A binder for this site on a bacterial DUF3343 domain-containing protein has to cover helix, strand and loop at once, where greasy side chains lie among polar and charged ones. Burying the former is favorable, but polar groups stripped of water need new partners. Every structure and binding effect described here is computed, not measured in a laboratory.

Target sequence: MMEELLAVFPTTHLTLTAERVFKDAGLHQRTIMKPRRISSDCGLAIRLDASQLKKARELVQTADCLPATFYQSASDGWRPILHLEVPVRGDC

Starting minibinder, 72 residues: SPLSKEEILEKLIEAKNYLKEQGASPVVLLFIQKKIHYMERMINGEDDESDEEIESILSQALDIIDYYEEVQ

In silico complex, binder last:
Amino acid sequence: MMEELLAVFPTTHLTLTAERVFKDAGLHQRTIMKPRRISSDCGLAIRLDASQLKKARELVQTADCLPATFYQSASDGWRPILHLEVPVRGDC
Amino acid sequence: SPLSKEEILEKLIEAKNYLKEQGASPVVLLFIQKKIHYMERMINGEDDESDEEIESILSQALDIIDYYEEVQ
Repeated sequence: MMEELLAVFPTTHLTLTAERVFKDAGLHQRTIMKPRRISSDCGLAIRLDASQLKKARELVQTADCLPATFYQSASDGWRPILHLEVPVRGDC
Repeated sequence: SPLSKEEILEKLIEAKNYLKEQGASPVVLLFIQKKIHYMERMINGEDDESDEEIESILSQALDIIDYYEEVQ
């Protein structure tokens, strides 16, 4: 079965930043309209291959494109499989 | 002071034109166009949304503009 991921971010600015980071790193990726099953509002999301999850999570953490939620494709829609939160240590 | 629905629609149209000039991708322009269509429906009385949701529509468009202003 197709094994695809969807990277979802809370703002369109973060989504476009992540798109650029993924493109610069050579990931196979495509920005799409966020599926309605994930949320009721219209937004953007990034499709990735499931094999790219490890690299994608490293990239969003390094580039500080956080928070981020990754979804895995399933027969009945999209299932959240990983949430990366903003570090809360407040070193600034 | 909150903007009227008509003022928000005007700002969305301006945002779309600006993003076109900045070379925004087809999916970004479609995203803005869907926001424009949604505002048109609300102005025509077809939907009723909270003021926060309406303001969020404009805020999302402005987020995209901020991105393009920062990148180049």

The binder meets the target with its second and third helices. Each variant is compared with the parent sequence, the best design so far, and its edits are dropped unless it becomes the new parent.

The first variant combines Q60E, D63V and I64P in helix 3. Gln60's backbone hydrogen-bonds to target Thr12, Asp63 grazes that area, and Ile64 rests on target Thr12 and Leu16. This binder is predicted to engage the target far less tightly than the parent sequence does. No reliable binding geometry emerges, possibly because proline disrupts the helix.

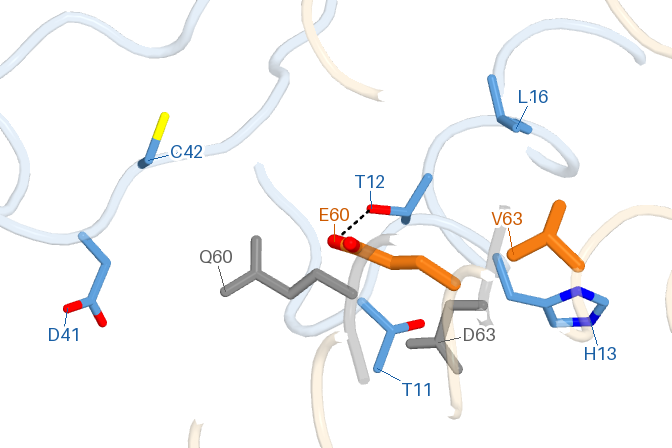
Q60E and D63V near target Thr12 and His13, with old side chains gray, new ones orange and target residues blue. Each close-up shows one of several predicted models, with close polar atoms joined by dashes; some don't hold up in repeat predictions, and the text doesn't count them.

V27G, F31L and I64F alter Val27, against target Thr31 and Ile32; Phe31, against target Thr12, Met33, Cys42, Gly43 and Leu44; and Ile64. There is reason to expect much weaker binding. The complex cannot be modelled convincingly; shrinking two nonpolar side chains while enlarging another probably spoils the fit.

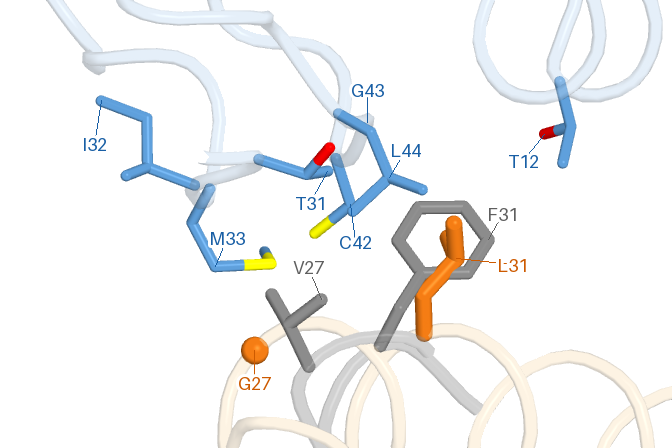
F31L and V27G near target Ile32, Met33 and Leu44.

S59R replaces a serine without a lasting target contact, and I64L reshapes the side chain on target Thr12 and Leu16. The predicted binding outlook is positive, and this becomes the parent sequence. Leu64 keeps Thr12, while binder Val28 and Tyr68 take over Leu16. Since Arg59 finds no partner here, leucine's different branching is the likelier cause.

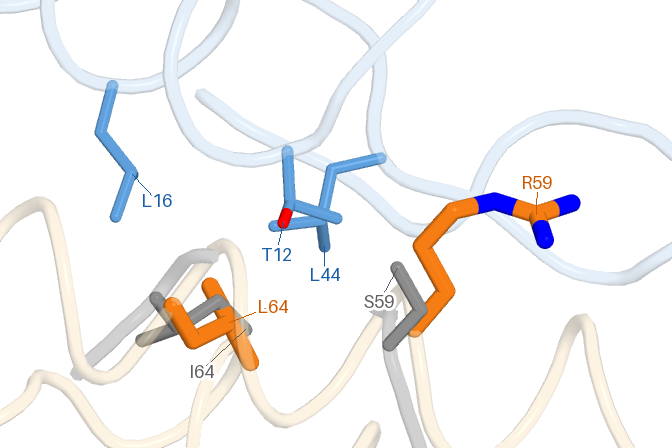
I64L and S59R with target Thr12, Leu16 and Leu44.

F31M, L64N and Y67M change Phe31 on the target's Met33 patch, Leu64 on target Thr12, and Tyr67 along target His13, Leu16 and Thr17. With these edits, the complex is expected to be far less stable. Its arrangement becomes uncertain, plausibly because two rings vanish and a polar amide enters a packed position.

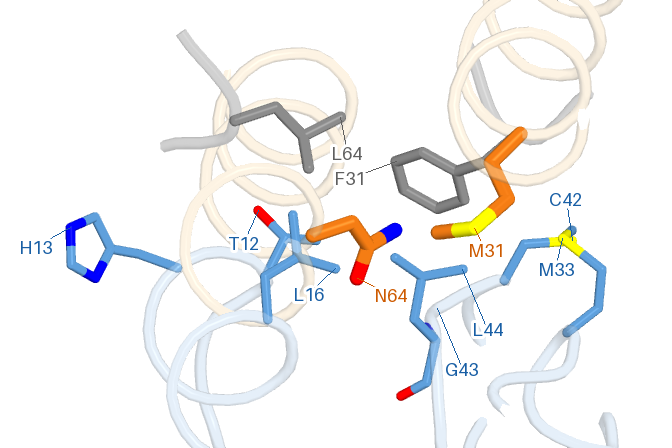
F31M and L64N, overlaid on the parent's pose, near target Thr12 and Met33.

K34Y replaces a lysine lying against target Met33, and L64I restores isoleucine beside target Thr12. This binder is predicted to engage less tightly than the parent. Tyr34 adds target Cys42 and Ile64 regains target Leu16, but binder Val28 and Tyr68 leave Leu16. One residue's gain may cost its neighbors more.

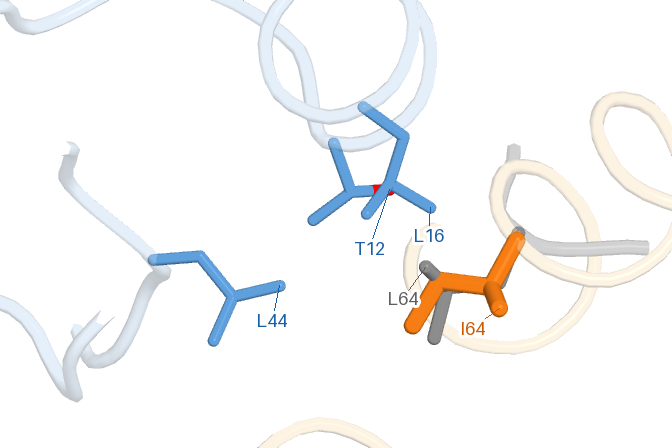
L64I beside target Thr12 and Leu16.

V27I, Y68H and E70Q edit Val27 on target Thr31 through Met33, Tyr68 on target Leu16, and Glu70, hydrogen-bonded to target His13. Binding is expected to weaken. Ile27 and Gln70 keep their partners, but His68 leaves Leu16, and binder Phe31 and Gln60 lose contacts with target Thr12. Histidine may be too small and polar a cover for leucine.

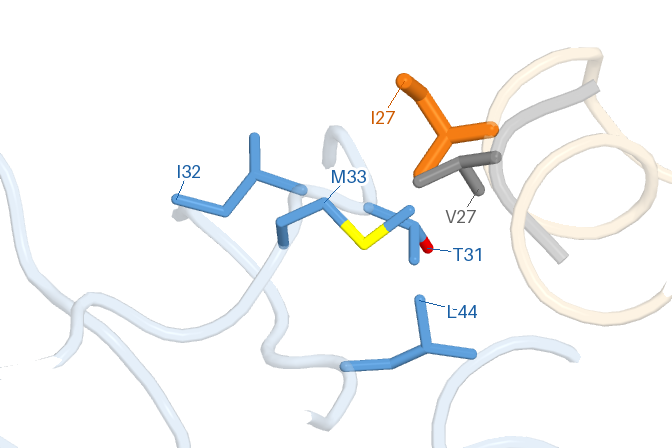
V27I beside target Thr31, Ile32 and Met33.

V27T, K34L and S56T change Val27 on the target strand, Lys34 on target Met33, and Ser56, which has no steady partner. The computed outlook is negative. Thr27 hydrogen-bonds to the backbone of target Thr31, but it leaves Met33, which Leu34 only brushes. The new bond apparently cannot repay the lost packing.

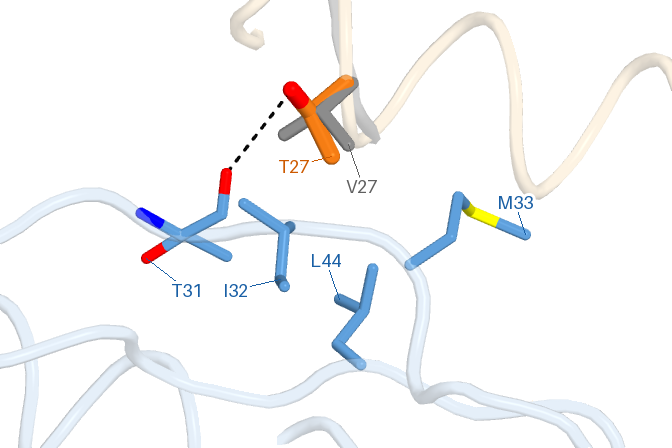
V27T beside target Thr31, Ile32 and Met33.

V27I and D63E each add a carbon, to Val27 on the strand and to Asp63, which skims target Thr11 through His13. The complex should, by prediction, be about as stable as before, so the parent stays. Glu63 reaches Thr11 and hydrogen-bonds to Thr12, and binder Leu30 meets target Met33. These added contacts bring no evident benefit.

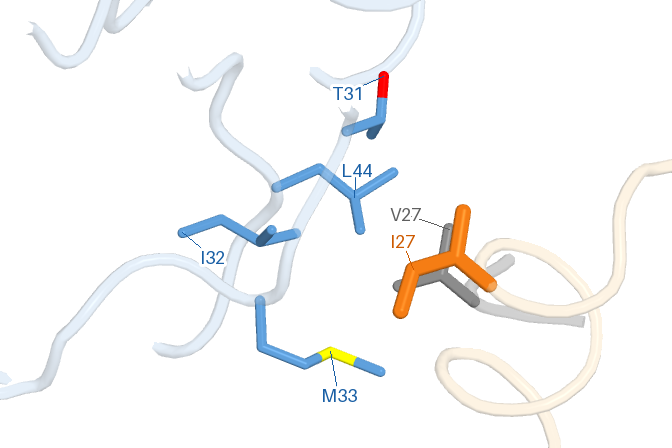
V27I with target Thr31, Ile32 and Leu44.

V27I now accompanies D66S and V71Q. Val27 lies on the strand, Asp66 grazes target His13, and Val71 has no regular contact. This binder is predicted to engage more tightly and becomes the parent sequence. Gln71 hydrogen-bonds to target Arg20, and Leu64's backbone to target Thr12. As Ile27 keeps the same partners, glutamine's polar reach is a plausible, though not isolated, cause.

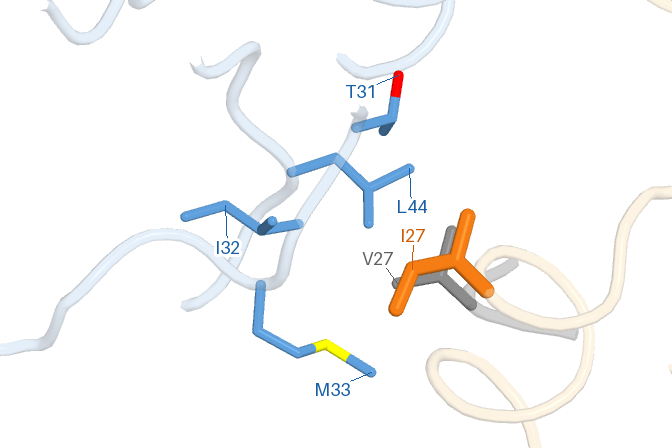
V27I against target Thr31, Ile32 and Met33.

Q60E, L64I and S66K alter Gln60, hydrogen-bonded to target Thr12 and Cys42; Leu64, on target Thr12 and Leu16; and Ser66, skimming target His13. There is reason to expect weaker binding. Lys66 settles against His13, but Glu60 loses its hydrogen bonds, and binder Val28 and Tyr68 again leave Leu16. Unlike glutamine's amide, a carboxylate cannot donate to a backbone carbonyl, which may matter here.

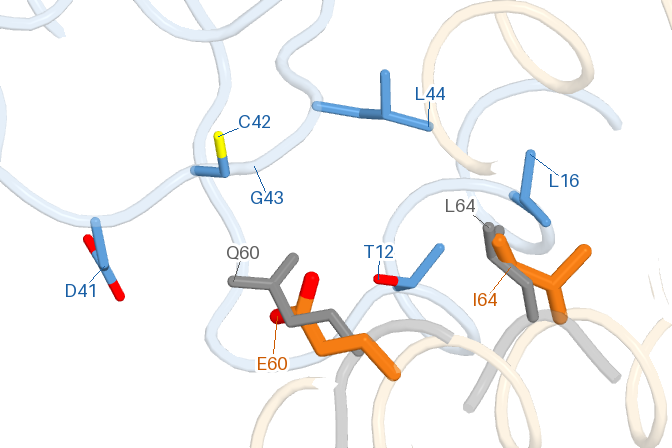
L64I and Q60E near target Thr12, Leu16 and Cys42.

Q60E, Y68F and E70L edit the residues holding target Thr12 and Cys42, Leu16, and His13, respectively. The predicted outlook is strongly negative. All three replacements make only glancing contact, and binder Leu64 also leaves Leu16. Losing polar anchors at separate points probably lets helix 3 shift.

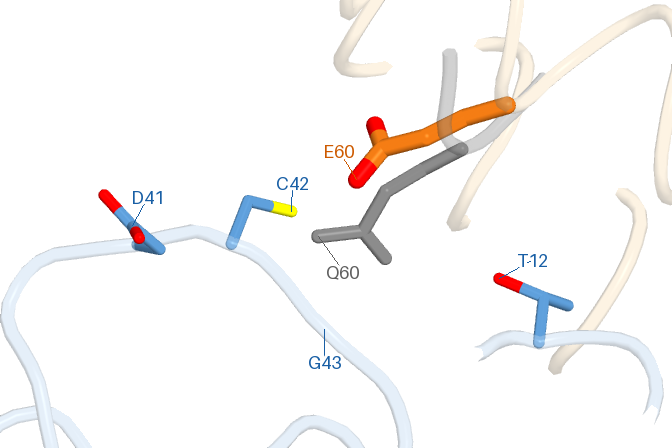
Q60E near target Thr12, Asp41 and Cys42.

K34E, Q60E and S66P change Lys34 on target Met33, Gln60 between target Thr12 and Cys42, and Ser66 beside target His13. The modelled complex is much less stable. Glu34 keeps Met33, and Glu60 bonds to Thr12 but not Cys42. Proline may strain the helix, while the added negative charge may repel target Asp41.

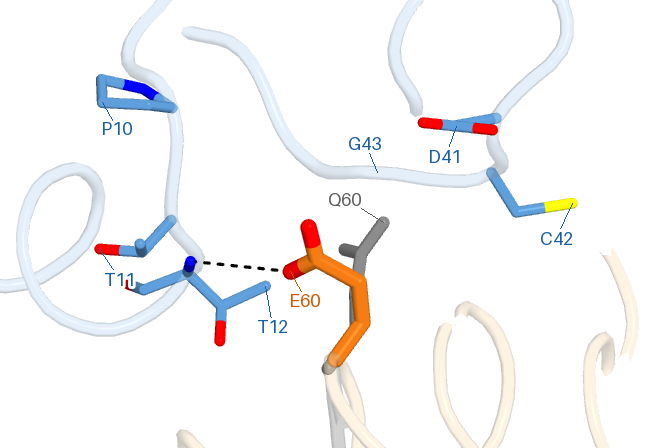
Q60E near target Thr12, Asp41 and Cys42.

F31H, K35F and Y67F replace Phe31 on the Met33 patch, Lys35 on target Cys42, and Tyr67 along the target helix. This binder is predicted to engage less tightly than the parent. His31 retains only target Gly43 and Leu44, Phe35 finds no partner, and Phe67 loses target Thr17. A small polar ring seems a poor match for this greasy patch.

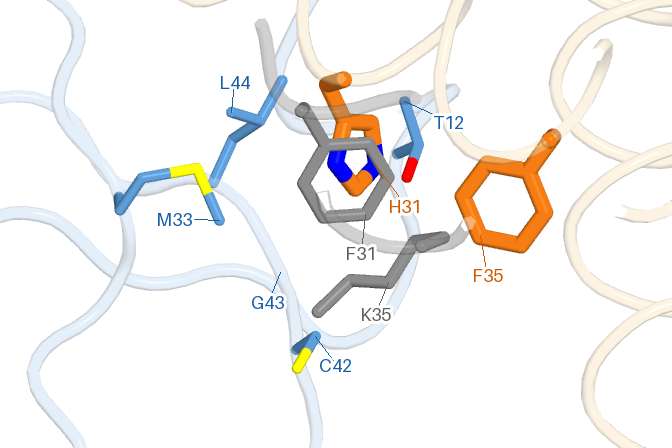
F31H and K35F near target Met33, Cys42 and Leu44.

K35N, E53Y and D63E change Lys35 on target Cys42, Glu53 in a salt bridge with target Arg36, and Asp63 on target Thr11. Binding is expected to be far stronger, and this becomes the parent sequence. Asn35 only brushes Cys42, and Glu63 adds target His13. Tyr53 spreads across target Arg36, Ser40, Asp41 and Cys42, binder Ser56 joins that loop, and binder Glu49 takes over the salt bridge. The ring likely adds buried surface without sacrificing charge pairing, though it is not tested alone.

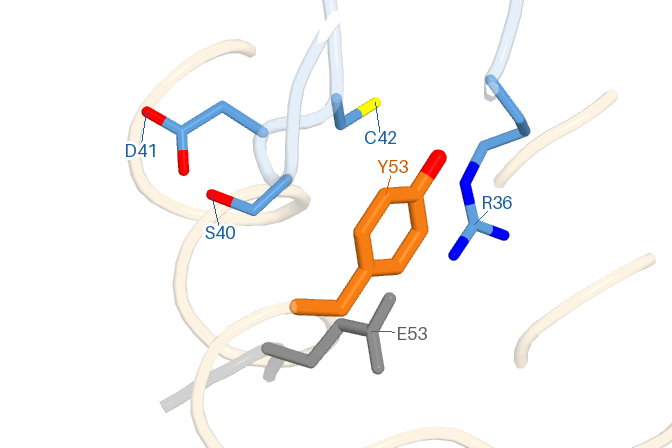
E53Y with target Arg36, Ser40, Asp41 and Cys42.

K34L, Y53A and Y68F trim Lys34 on target Met33, Tyr53 on the target loop, and Tyr68 on target Leu16. The computed outlook is negative. Phe68 keeps Leu16, but Leu34 hardly reaches Met33, Ala53 loses the loop, and the contacts of binder Glu49 and Ser56 disappear. This suggests that the tyrosine helps position its neighbors.

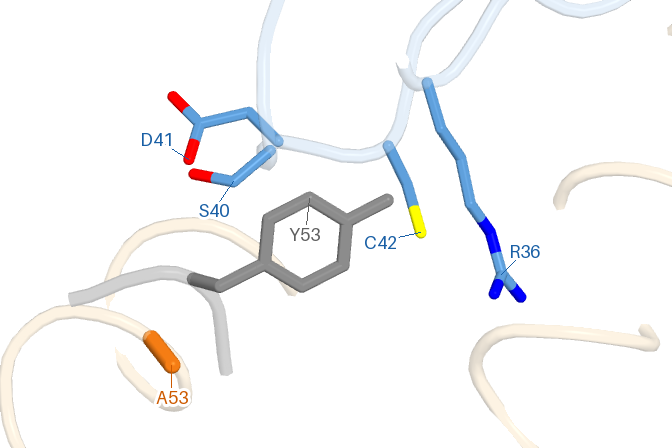
Y53A near target Arg36, Asp41 and Cys42.

H37D, E52A and L64I edit His37, which has no steady target contact; Glu52, close to the like-charged target Asp41; and Leu64, on target Thr12 and Leu16. The complex is predicted to be far less stable. Ile64 loses Thr12, and binder Ser56 and Gln60 lose hydrogen bonds to the target backbone. Any relief of repulsion seems outweighed, perhaps because branching near the backbone shifts helix 3.

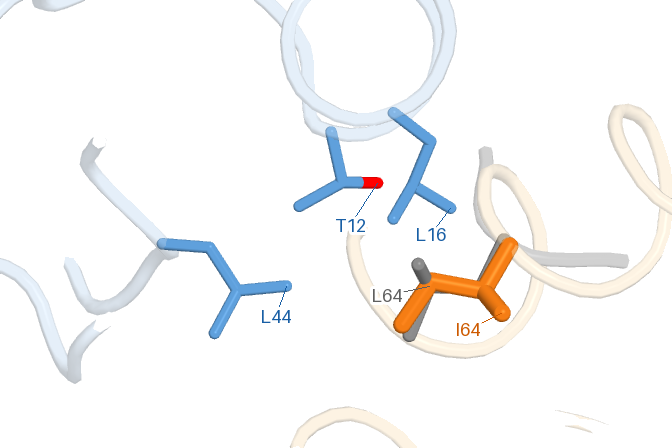
L64I near target Thr12, Leu16 and Leu44.

F31L, E63D and Q71Y change Phe31 on the Met33 patch, Glu63 on target Thr11 and His13, and Gln71, bonded to target Arg20. This binder is predicted to engage far less tightly. Leu31 keeps the same partners, but Asp63 falls short, Tyr71 loses Arg20, and binder Tyr53 partly leaves the loop. Contacts weakened all along helix 3 probably add up.

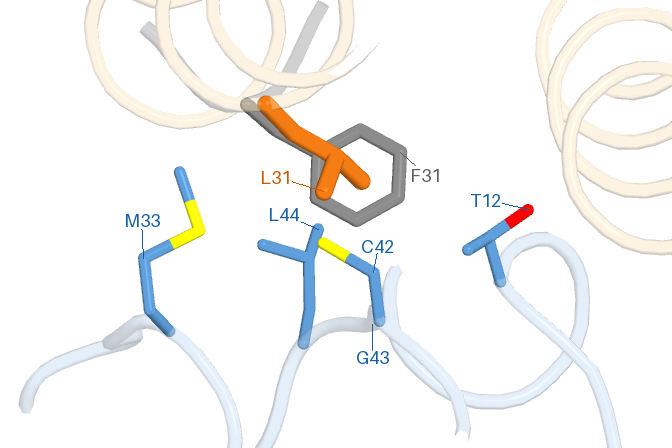
F31L near target Met33, Cys42 and Leu44.

R59M, Q60M and E63H replace Arg59, now salt-bridged to target Asp41; Gln60, hydrogen-bonded to the backbone of target Pro10, Thr12 and Cys42; and Glu63, on target Thr11 and His13. There is reason to expect much weaker binding. No dependable complex emerges, likely because methionines cannot maintain this polar network.

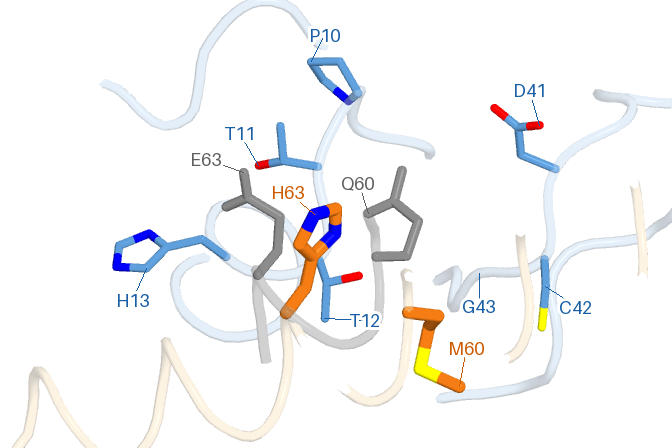
Q60M and E63H near target Pro10, Thr12, His13 and Cys42.

The best design overall carries V27I, K35N, E53Y, S59R, D63E, I64L, D66S and V71Q. It has a confidently modelled interface and is predicted to bind far better than the start.

Final sequence: SPLSKEEILEKLIEAKNYLKEQGASPIVLLFIQKNIHYMERMINGEDDESDEYIESILRQALELISYYEEQQ

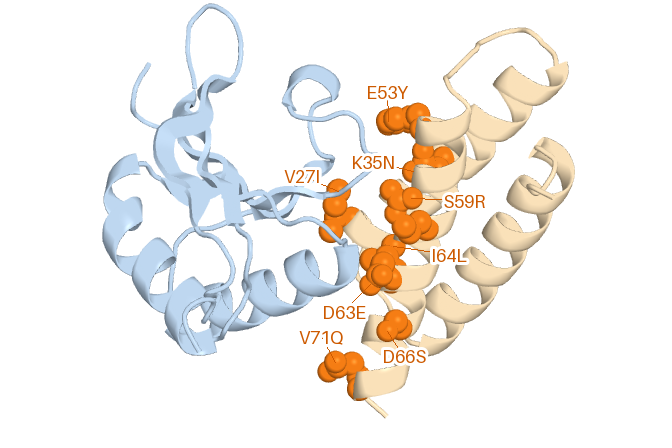
The final complex, target pale blue and binder pale orange, with side chains changed from the start as orange spheres.

The predictions favor nonpolar cover for the target's greasy patches: binder Ile27 on the strand, Phe31 and the long stem of Lys34 on target Met33, and Val28, Leu64, Tyr67 and Tyr68 around target Leu16. They also favor a broad ring at binder position 53 against the target loop. Polar partners complete the fit, with binder Gln60 bonding to the target backbone, Glu49 and Arg59 pairing with target Arg36 and Asp41, Glu63 and Glu70 meeting target His13, and Gln71 reaching target Arg20. Although edits always come in groups, the predictions argue against proline in helix 3, glutamate at 60, isoleucine in place of Leu64, and giving up phenylalanine at 31.